Fitting a nanobody to a bacterial transcriptional activator domain

This site poses a problem of mixed chemistry. Its helices present greasy leucines, a valine and aromatic rings among charged arginines and glutamates, so a binder has to cover nonpolar surface without stranding charges away from water. The target is a bacterial transcriptional activator domain-containing protein from Acidobacteriota, and the binder is a 112-residue nanobody.

Target sequence: MVAAILRQVVGRESESQADNALVSAFRSQIVRALGEGRWRFADHFCDKLLAEEPRNLEAWLLKGHLAWRHFHDTQAALNCFQRVVILGGFESSNEYVARARNSLAQLLEQLS

Starting binder: EVQLVESGGGLVQAGGSLRLSCVASGITGPLWVTAWYRQPPGNERDWVATIMIGGTEYADSVKGRFTVSRDNAKNTLYLQMNSLEPEDTATYYCWDWEDAIWGQGTLVTVSS

Structure prediction before any mutation:
């Protein structure tokens, strides 16, 4: 709904601008939801953001932490953190990949 | 070990301004998702503001008066509070979402 409206207003030649504005709107909802402690809403808007940017490392990392710390769903957390590493590259210096590797290590240590 | 230390609280007259700081130590990388909360005397802890790389959001009660910012070189989170009102009286806490760590709090008292 919002994506279609933004693309219509911004114009067909600026589809990347419409996608950026939509992703920015979803990110704002995520930040507010995290601050208000609305974990399921934060997760929902991460899913919406990922529908627009499937390779968004931050959104996958957020979902991993939500699953781990708030939903207590270890398998979902592992899957999300592994997704970050796969998408970003195992040896990447990317900040989100490094965080995912650290989170994986901590989580696996807790299970042992 | 991650530690958060708030400072800058004190007594201020209504209409005044105050800047709070939160210094993080023991972190392995730049701060990611951090927030300010406040606890008025005898009340529950309320969300104030959240900052992450791609976005910043504020509780409606402080929007336009408070500004959160971050200096990653100093691992420091700031809260600039302007146009202070007596209802802003509270202990202010910074919070690191990734590690689920709270600071000790700094008391702000706004006199009429």
């Amino acid at each position: 709904m919002v994506a279609a409206i933004l693309r219509q207003v911004v114009g067909r030649e600026s589809e990347s601008q419409a996608d950026n504005a939509l992703v920015s709107a979803f990110r704002s909802q995520i930040v507010r939801a995290l601050g208000e402690g609305r974990w399921r809403f934060a997760d929902h808007f991460c899913d919406k953001l990922l529908a627009e940017e499937p390779r968004n490392l931050e959104a996958w990392l957020l979902k991993g932490h939500l699953a781990w710390r708030h939903f207590h769903d270890t398998q979902a957390a592992l899957n999300c953190f592994q997704r970050v590493v796969i998408l970003g590259g195992f040896e990447s210096s990317n900040e989100y990949v490094a965080r995912a590797r650290n989170s994986l290590a901590q989580l696996l240590e807790q299970l042992s | 070990e991650v530690q958060l230390v708030e400072s800058g609280g004190g007594l201020v007259q209504a209409g005044g301004s105050l800047r709070l700081s939160c210094v993080a130590s023991g972190i392995t990388g730049p701060l990611w998702v951090t927030a300010w909360y406040r606890q008025p005397p005898g009340n529950e802890r309320d969300w104030v503001a959240t900052i992450m790389i791609g976005g910043t959001e504020y509780a409606d009660s402080v929007k336009g008066r408070f500004t959160v910012s971050r200096d990653n070189a100093k691992n420091t989170l700031y809260l600039q509070m302007n146009s202070l009102e007596p209802e802003d009286t509270a202990t202010y806490y910074c919070w690191d979402w990734e590690d689920a760590i709270w600071g000790q709090g700094t008391l702000v008292t706004v006199s009429s």

All structures and binding effects here are computed estimates, and none has been tested by experiment. Residues are numbered sequentially along each chain, not by an antibody scheme. Each candidate is made from, and compared with, the best design so far, called the parent.

Q: The binder's T50, in CDR2, rests against the target's V31. What does T50D do to binding?

A: It is predicted to impair binding severely, and the candidate has no reliable modelled placement. Aspartate probably pays heavily for bringing a charge against a nonpolar patch. The parent stays.

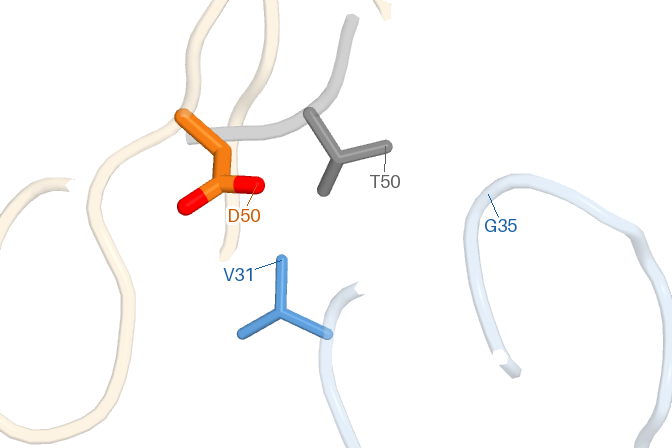
T50D near the target's V31 and G35, with the old side chain gray, the new one orange and target residues blue. These views use one predicted model apiece and draw its polar contacts as dashes; some don't hold up in repeat predictions, and the text doesn't count them.

Q: The binder's D99, in CDR3, only grazes the target's R69. Does D99V impair binding?

A: Yes, predicted binding is impaired, and the edit is dropped. Valine makes no lasting target contact. The binder's W97 reaches the target's H70, but the binder's E98 loses its backbone hydrogen bond to R69. A branched, nonpolar side chain may suit this charged edge poorly.

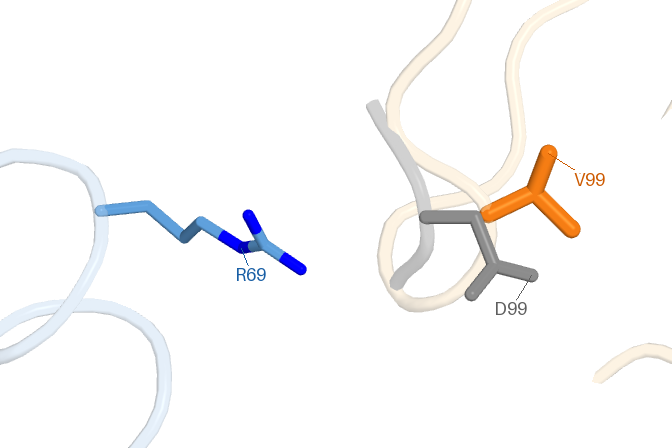
D99V beside the target's R69.

Q: The binder's E57, in CDR2, hydrogen-bonds to the target's S28, lies against V31 and R32, and forms a salt bridge with R32. Is E57D a downgrade from the parent?

A: No, it is predicted to be a lateral move, so the parent stays. The shorter acid loses the S28 bond but keeps the packing and salt bridge. Elsewhere, gains and losses may offset each other: the binder's G54 backbone bonds to the target's R27 and E58, for example, while the binder's E98 loosens its hold.

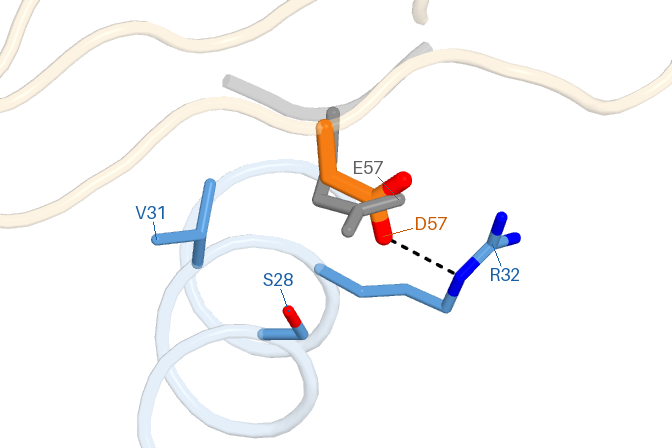
E57D with the target's S28, V31 and R32.

Q: The binder's L31, in CDR1, just brushes the target's R99. Does L31F leave binding intact?

A: Yes, modelled binding is essentially untouched, and leucine is retained. The ring only skims the target's E95 and R99, and probably lies too far out for its bulk to help.

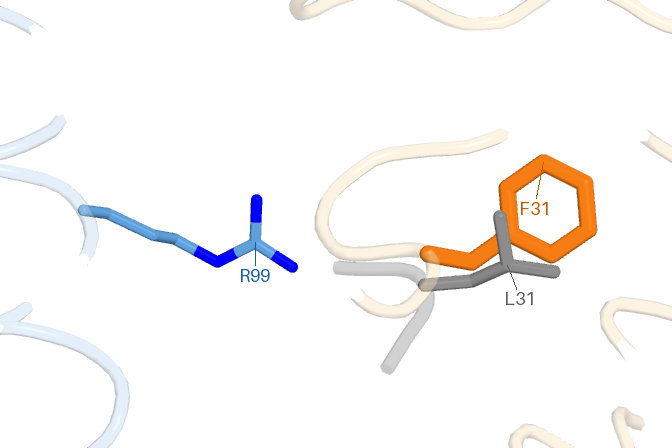
L31F near the target's R99.

Q: The binder's V33, in CDR1, has only faint contact with the target's L34 and L62. Is V33S harmful or helpful to the complex?

A: Very harmful, by prediction, and it is discarded. The model finds no dependable way to dock it. Such faint contacts do not explain the loss, though valine may support the binder's local shape or shield those leucines from water.

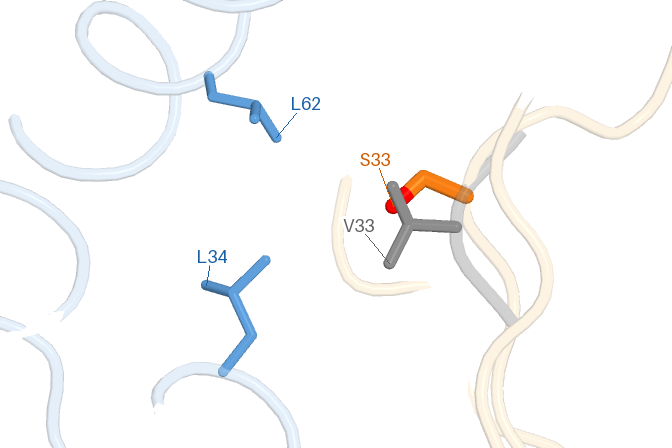
V33S near the target's L34 and L62.

Q: Return to the binder's E57, which touches the target's S28 and V31 and pairs with R32. Is E57A likely to strengthen binding?

A: No, it is expected to be neutral and is not kept. Alanine still touches V31 and R32 but makes neither the hydrogen bond nor the salt bridge. Those links apparently add little, perhaps because water competes for them.

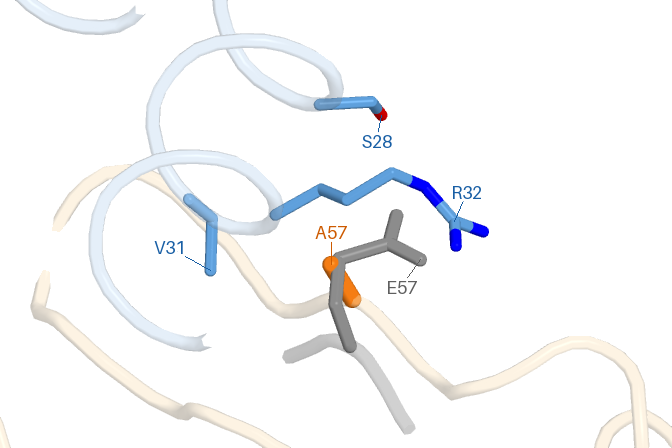
E57A with the target's S28, V31 and R32.

Q: The binder's W97, in CDR3, lies against the target's L34, W39, L62, H65 and L66. What does W97M do to binding?

A: It enhances predicted binding, and this candidate becomes the parent. Methionine keeps only L34, L62 and H65, but the binder's W95 now meets the target's W39, its Y37 meets G35, and its A100 meets R69. A slimmer, flexible side chain may let these neighbours settle closer.

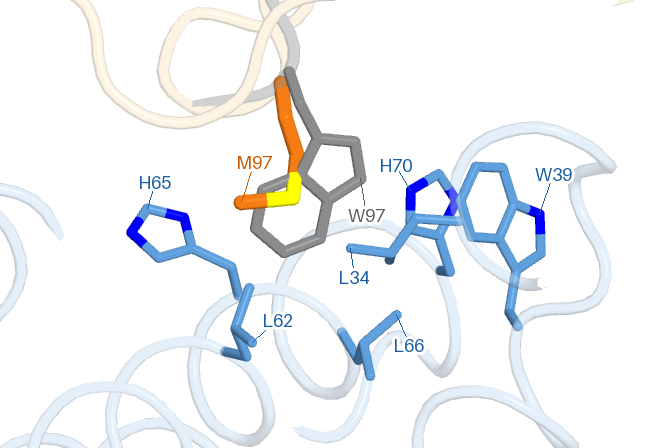
W97M among the target's L34, W39, L62, H65, L66 and H70.

Q: The binder's I53, in CDR2, leans on the target's Y96. Does I53T impair binding?

A: No, it improves modelled binding and joins W97M in the parent. Threonine only grazes the target's E58 and Y96, while the binder's M52 and W95 lose contact with the target's L62 and W39, respectively. The contacts do not explain the gain, although a small polar group may be more comfortable beside the glutamate.

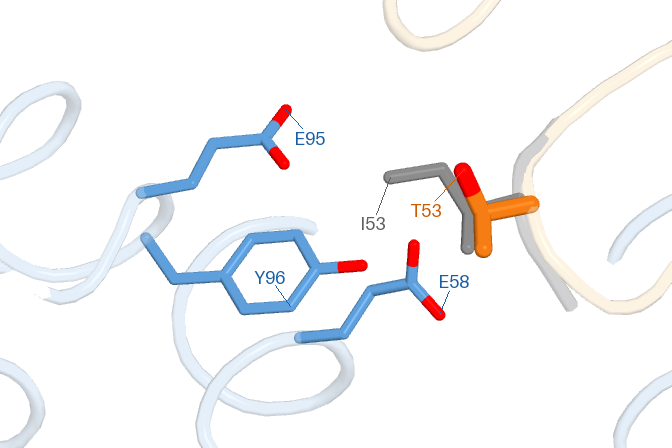
I53T near the target's E58, E95 and Y96.

Q: The binder's G54, in CDR2, sits just within reach of the target's R27. Should G54S be considered a downgrade?

A: No, it is a lateral move in the predictions, and glycine stays. Serine presses against R27 and hydrogen-bonds to the target's E58. That bond may simply replace one with water.

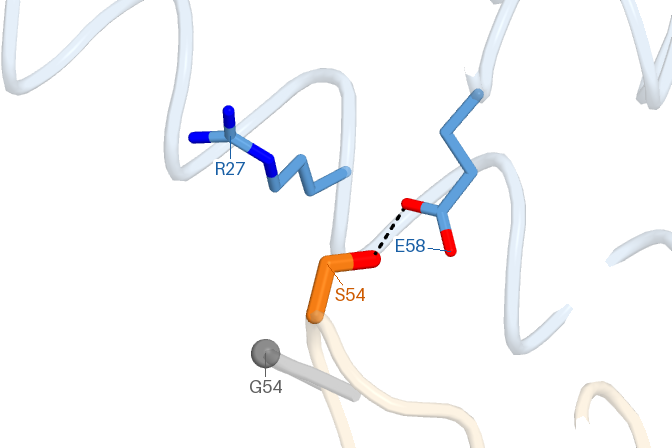
G54S with the target's R27 and E58.

Q: The binder's T50 rests against the target's V31, and its D99 grazes the target's R69. Do T50I and D99H together leave binding intact?

A: Yes, and they are predicted to improve it, so both enter the parent. Isoleucine spans the target's V31, L34 and G35, while histidine still only grazes R69. The binder's W95 regains the target's W39, though its E57 lets go of S28 and its M97 of H65. Better nonpolar coverage at binder position 50 would fit the poor showing of aspartate there, but neither edit is tried alone, so the credit belongs to the pair.

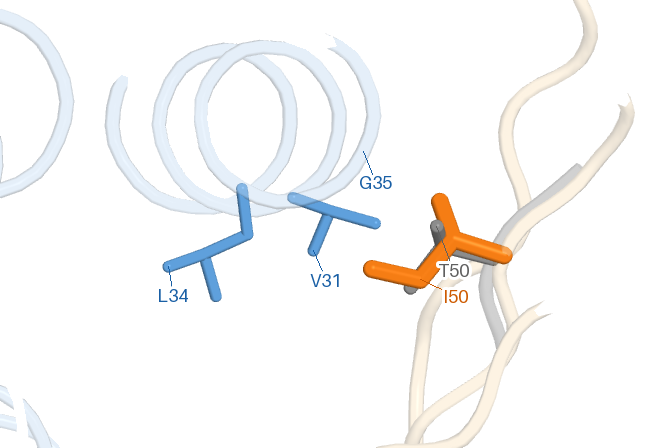
T50I against the target's V31, L34 and G35.

Q: The binder's E57 now touches the target's V31 and R32, keeping its salt bridge with R32. Is E57Q harmful or helpful?

A: Neither; the computed effect is roughly neutral, and the parent stays. Glutamine keeps the packing without the salt bridge, again suggesting that this charge is dispensable.

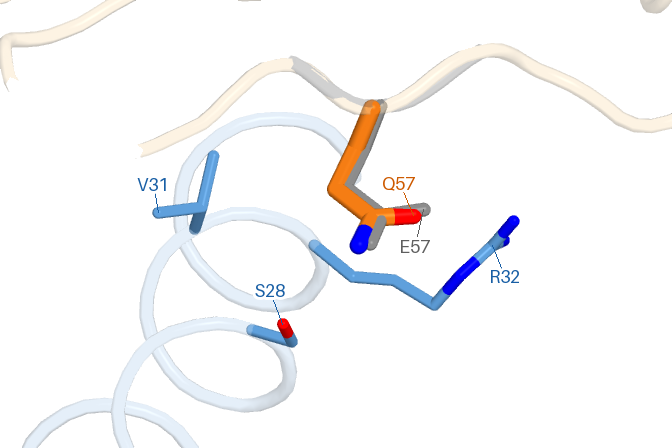
E57Q with the target's S28, V31 and R32.

Q: The binder's Y58, in CDR2, hydrogen-bonds through its backbone to the target's R32. Is Y58R likely to strengthen binding?

A: No, the prediction is neutral, so tyrosine remains. Arginine makes the same bond, as one would expect of a contact that uses no side-chain atoms.

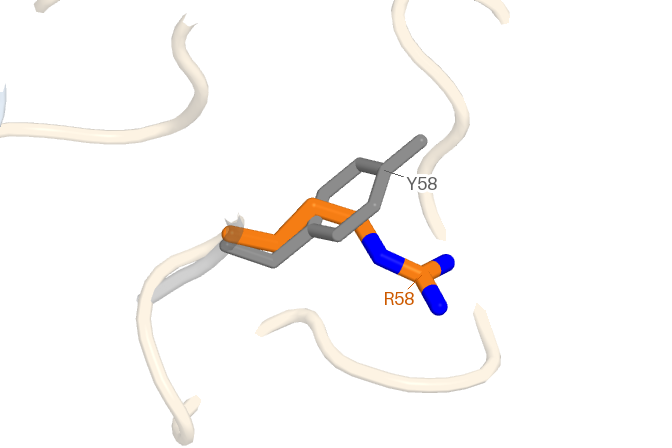
Y58R, with no target residue close enough to be drawn.

Q: The binder's W32, in CDR1, nestles among the target's E58, L61, L62, H65, Y96 and R99, and hydrogen-bonds to E58. What does W32F do to binding?

A: It impairs predicted binding and is dropped. Phenylalanine keeps most of the packing but loses the E58 bond and the contact with H65, which the binder's M97 picks up. The pocket seems to favor tryptophan's larger ring and its NH donor.

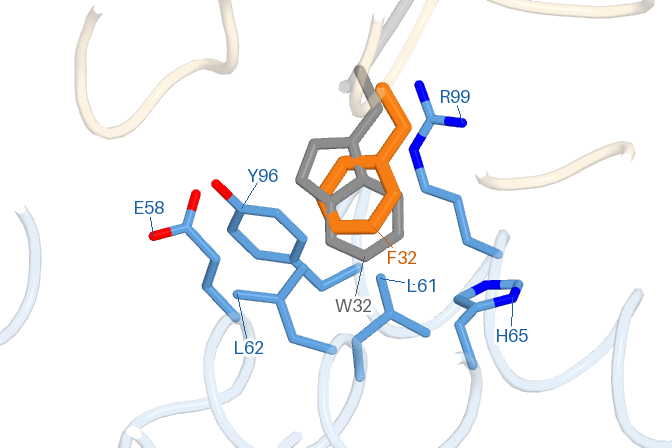
W32F among the target's E58, L61, L62, H65, Y96 and R99.

Q: The binder's W32 fills that pocket, and its E57 touches the target's V31 and pairs with R32. Do W32K and E57T together impair binding?

A: Yes, predicted binding is badly impaired, and the parent stays. No trustworthy arrangement of the complex emerges. The edits are not separated, but lysine is the likelier cause: binder position 57 has tolerated other replacements, whereas W32K removes a broad ring and puts a positive charge near the target's leucines and R99.

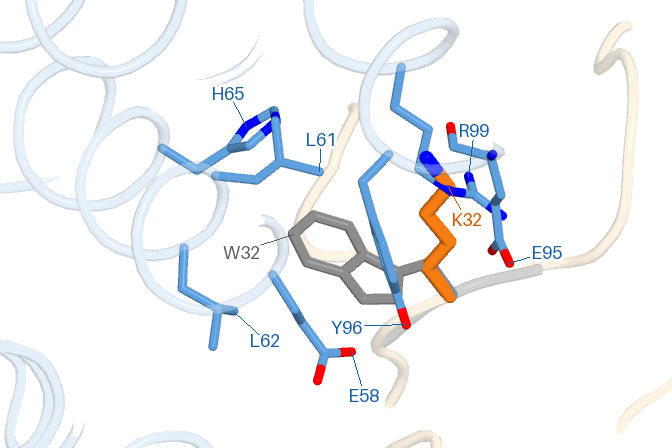
W32K laid onto the parent's pose, among the target's E58, L61, L62, H65, E95, Y96 and R99.

Q: The binder's A100, in CDR3, sits against the target's R69. Is A100E a downgrade from the parent?

A: No, modelled binding is about level, and alanine is kept. Glutamate still touches R69 and adds a hydrogen bond to the target's H70, while the binder's E98 slips off the target's H65. The changes may cancel.

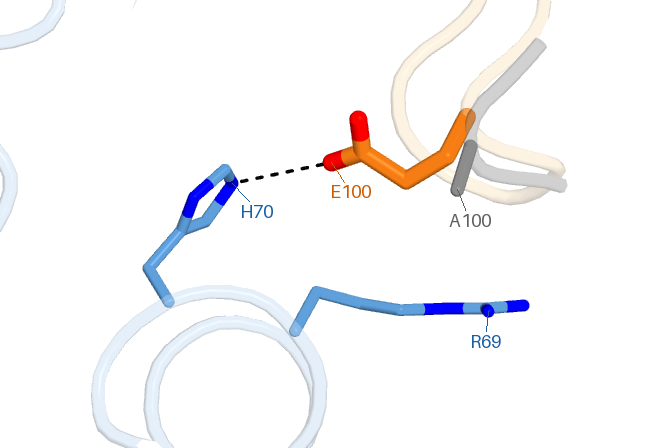
A100E with the target's R69 and H70.

Q: The binder's Y58 offers the target's R32 only a backbone hydrogen bond. Does Y58T leave binding intact?

A: Yes, predicted binding is essentially unchanged, and the parent stays. The bond persists, and the binder's T53 gains a backbone bond to the target's R27. With tyrosine, arginine and threonine faring alike, this side chain seems to matter little.

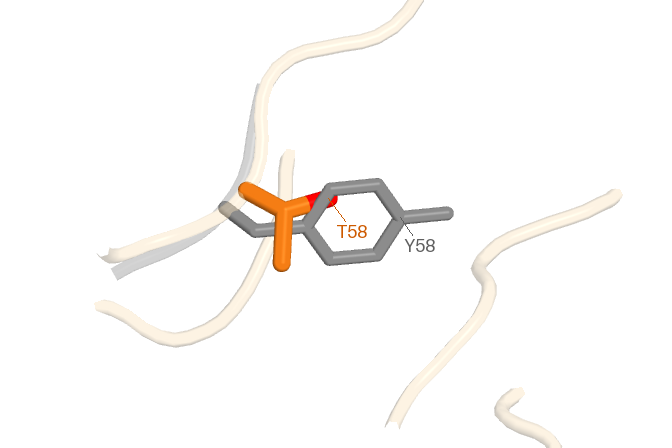
Y58T, with no target residue near enough to be shown.

The best design overall carries T50I, I53T, W97M and D99H. It is predicted to bind far better than the starting binder, and its interface is modelled with confidence.

Final binder: EVQLVESGGGLVQAGGSLRLSCVASGITGPLWVTAWYRQPPGNERDWVAIIMTGGTEYADSVKGRFTVSRDNAKNTLYLQMNSLEPEDTATYYCWDMEHAIWGQGTLVTVSS

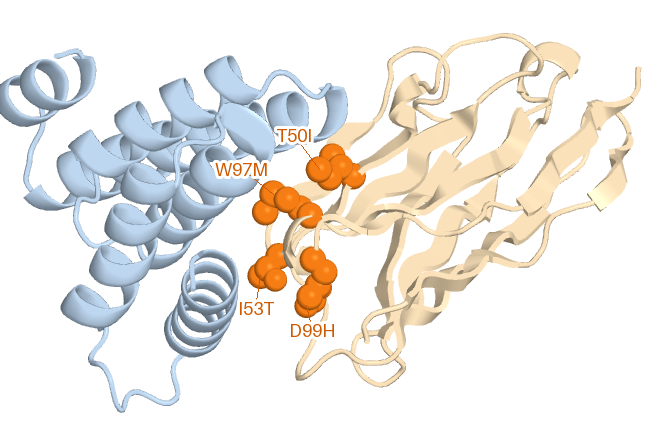
The whole final complex, with the target pale blue, the binder pale orange and the side chains that differ from the start as orange spheres.

What does this target want from a binder? The predictions favor tryptophan at binder position 32, filling the pocket by the target's L61 and L62 and donating a hydrogen bond to E58. They favor valine at 33, flexible methionine at 97 against the target's L34 and L62, and threonine over isoleucine at 53. Isoleucine at 50, covering the target's V31, L34 and G35, is favored in combination with histidine at 99.

Other binder contacts are present in the final model but never varied. Y37 and W47 meet the target around G35, W95 lies against the target's W39, and D60 and E98 form salt bridges with the target's R32 and R99, respectively.

Binder positions 31, 54, 57, 58 and 100 accept the single edits tried, and extra hydrogen bonds at 54 and 100 bring no predicted gain. The predictions argue against aspartate at 50, serine at 33, valine at 99, and phenylalanine or probably lysine at 32. Above all, they favor well-fitted nonpolar contact at the centre, with charges left near the edges.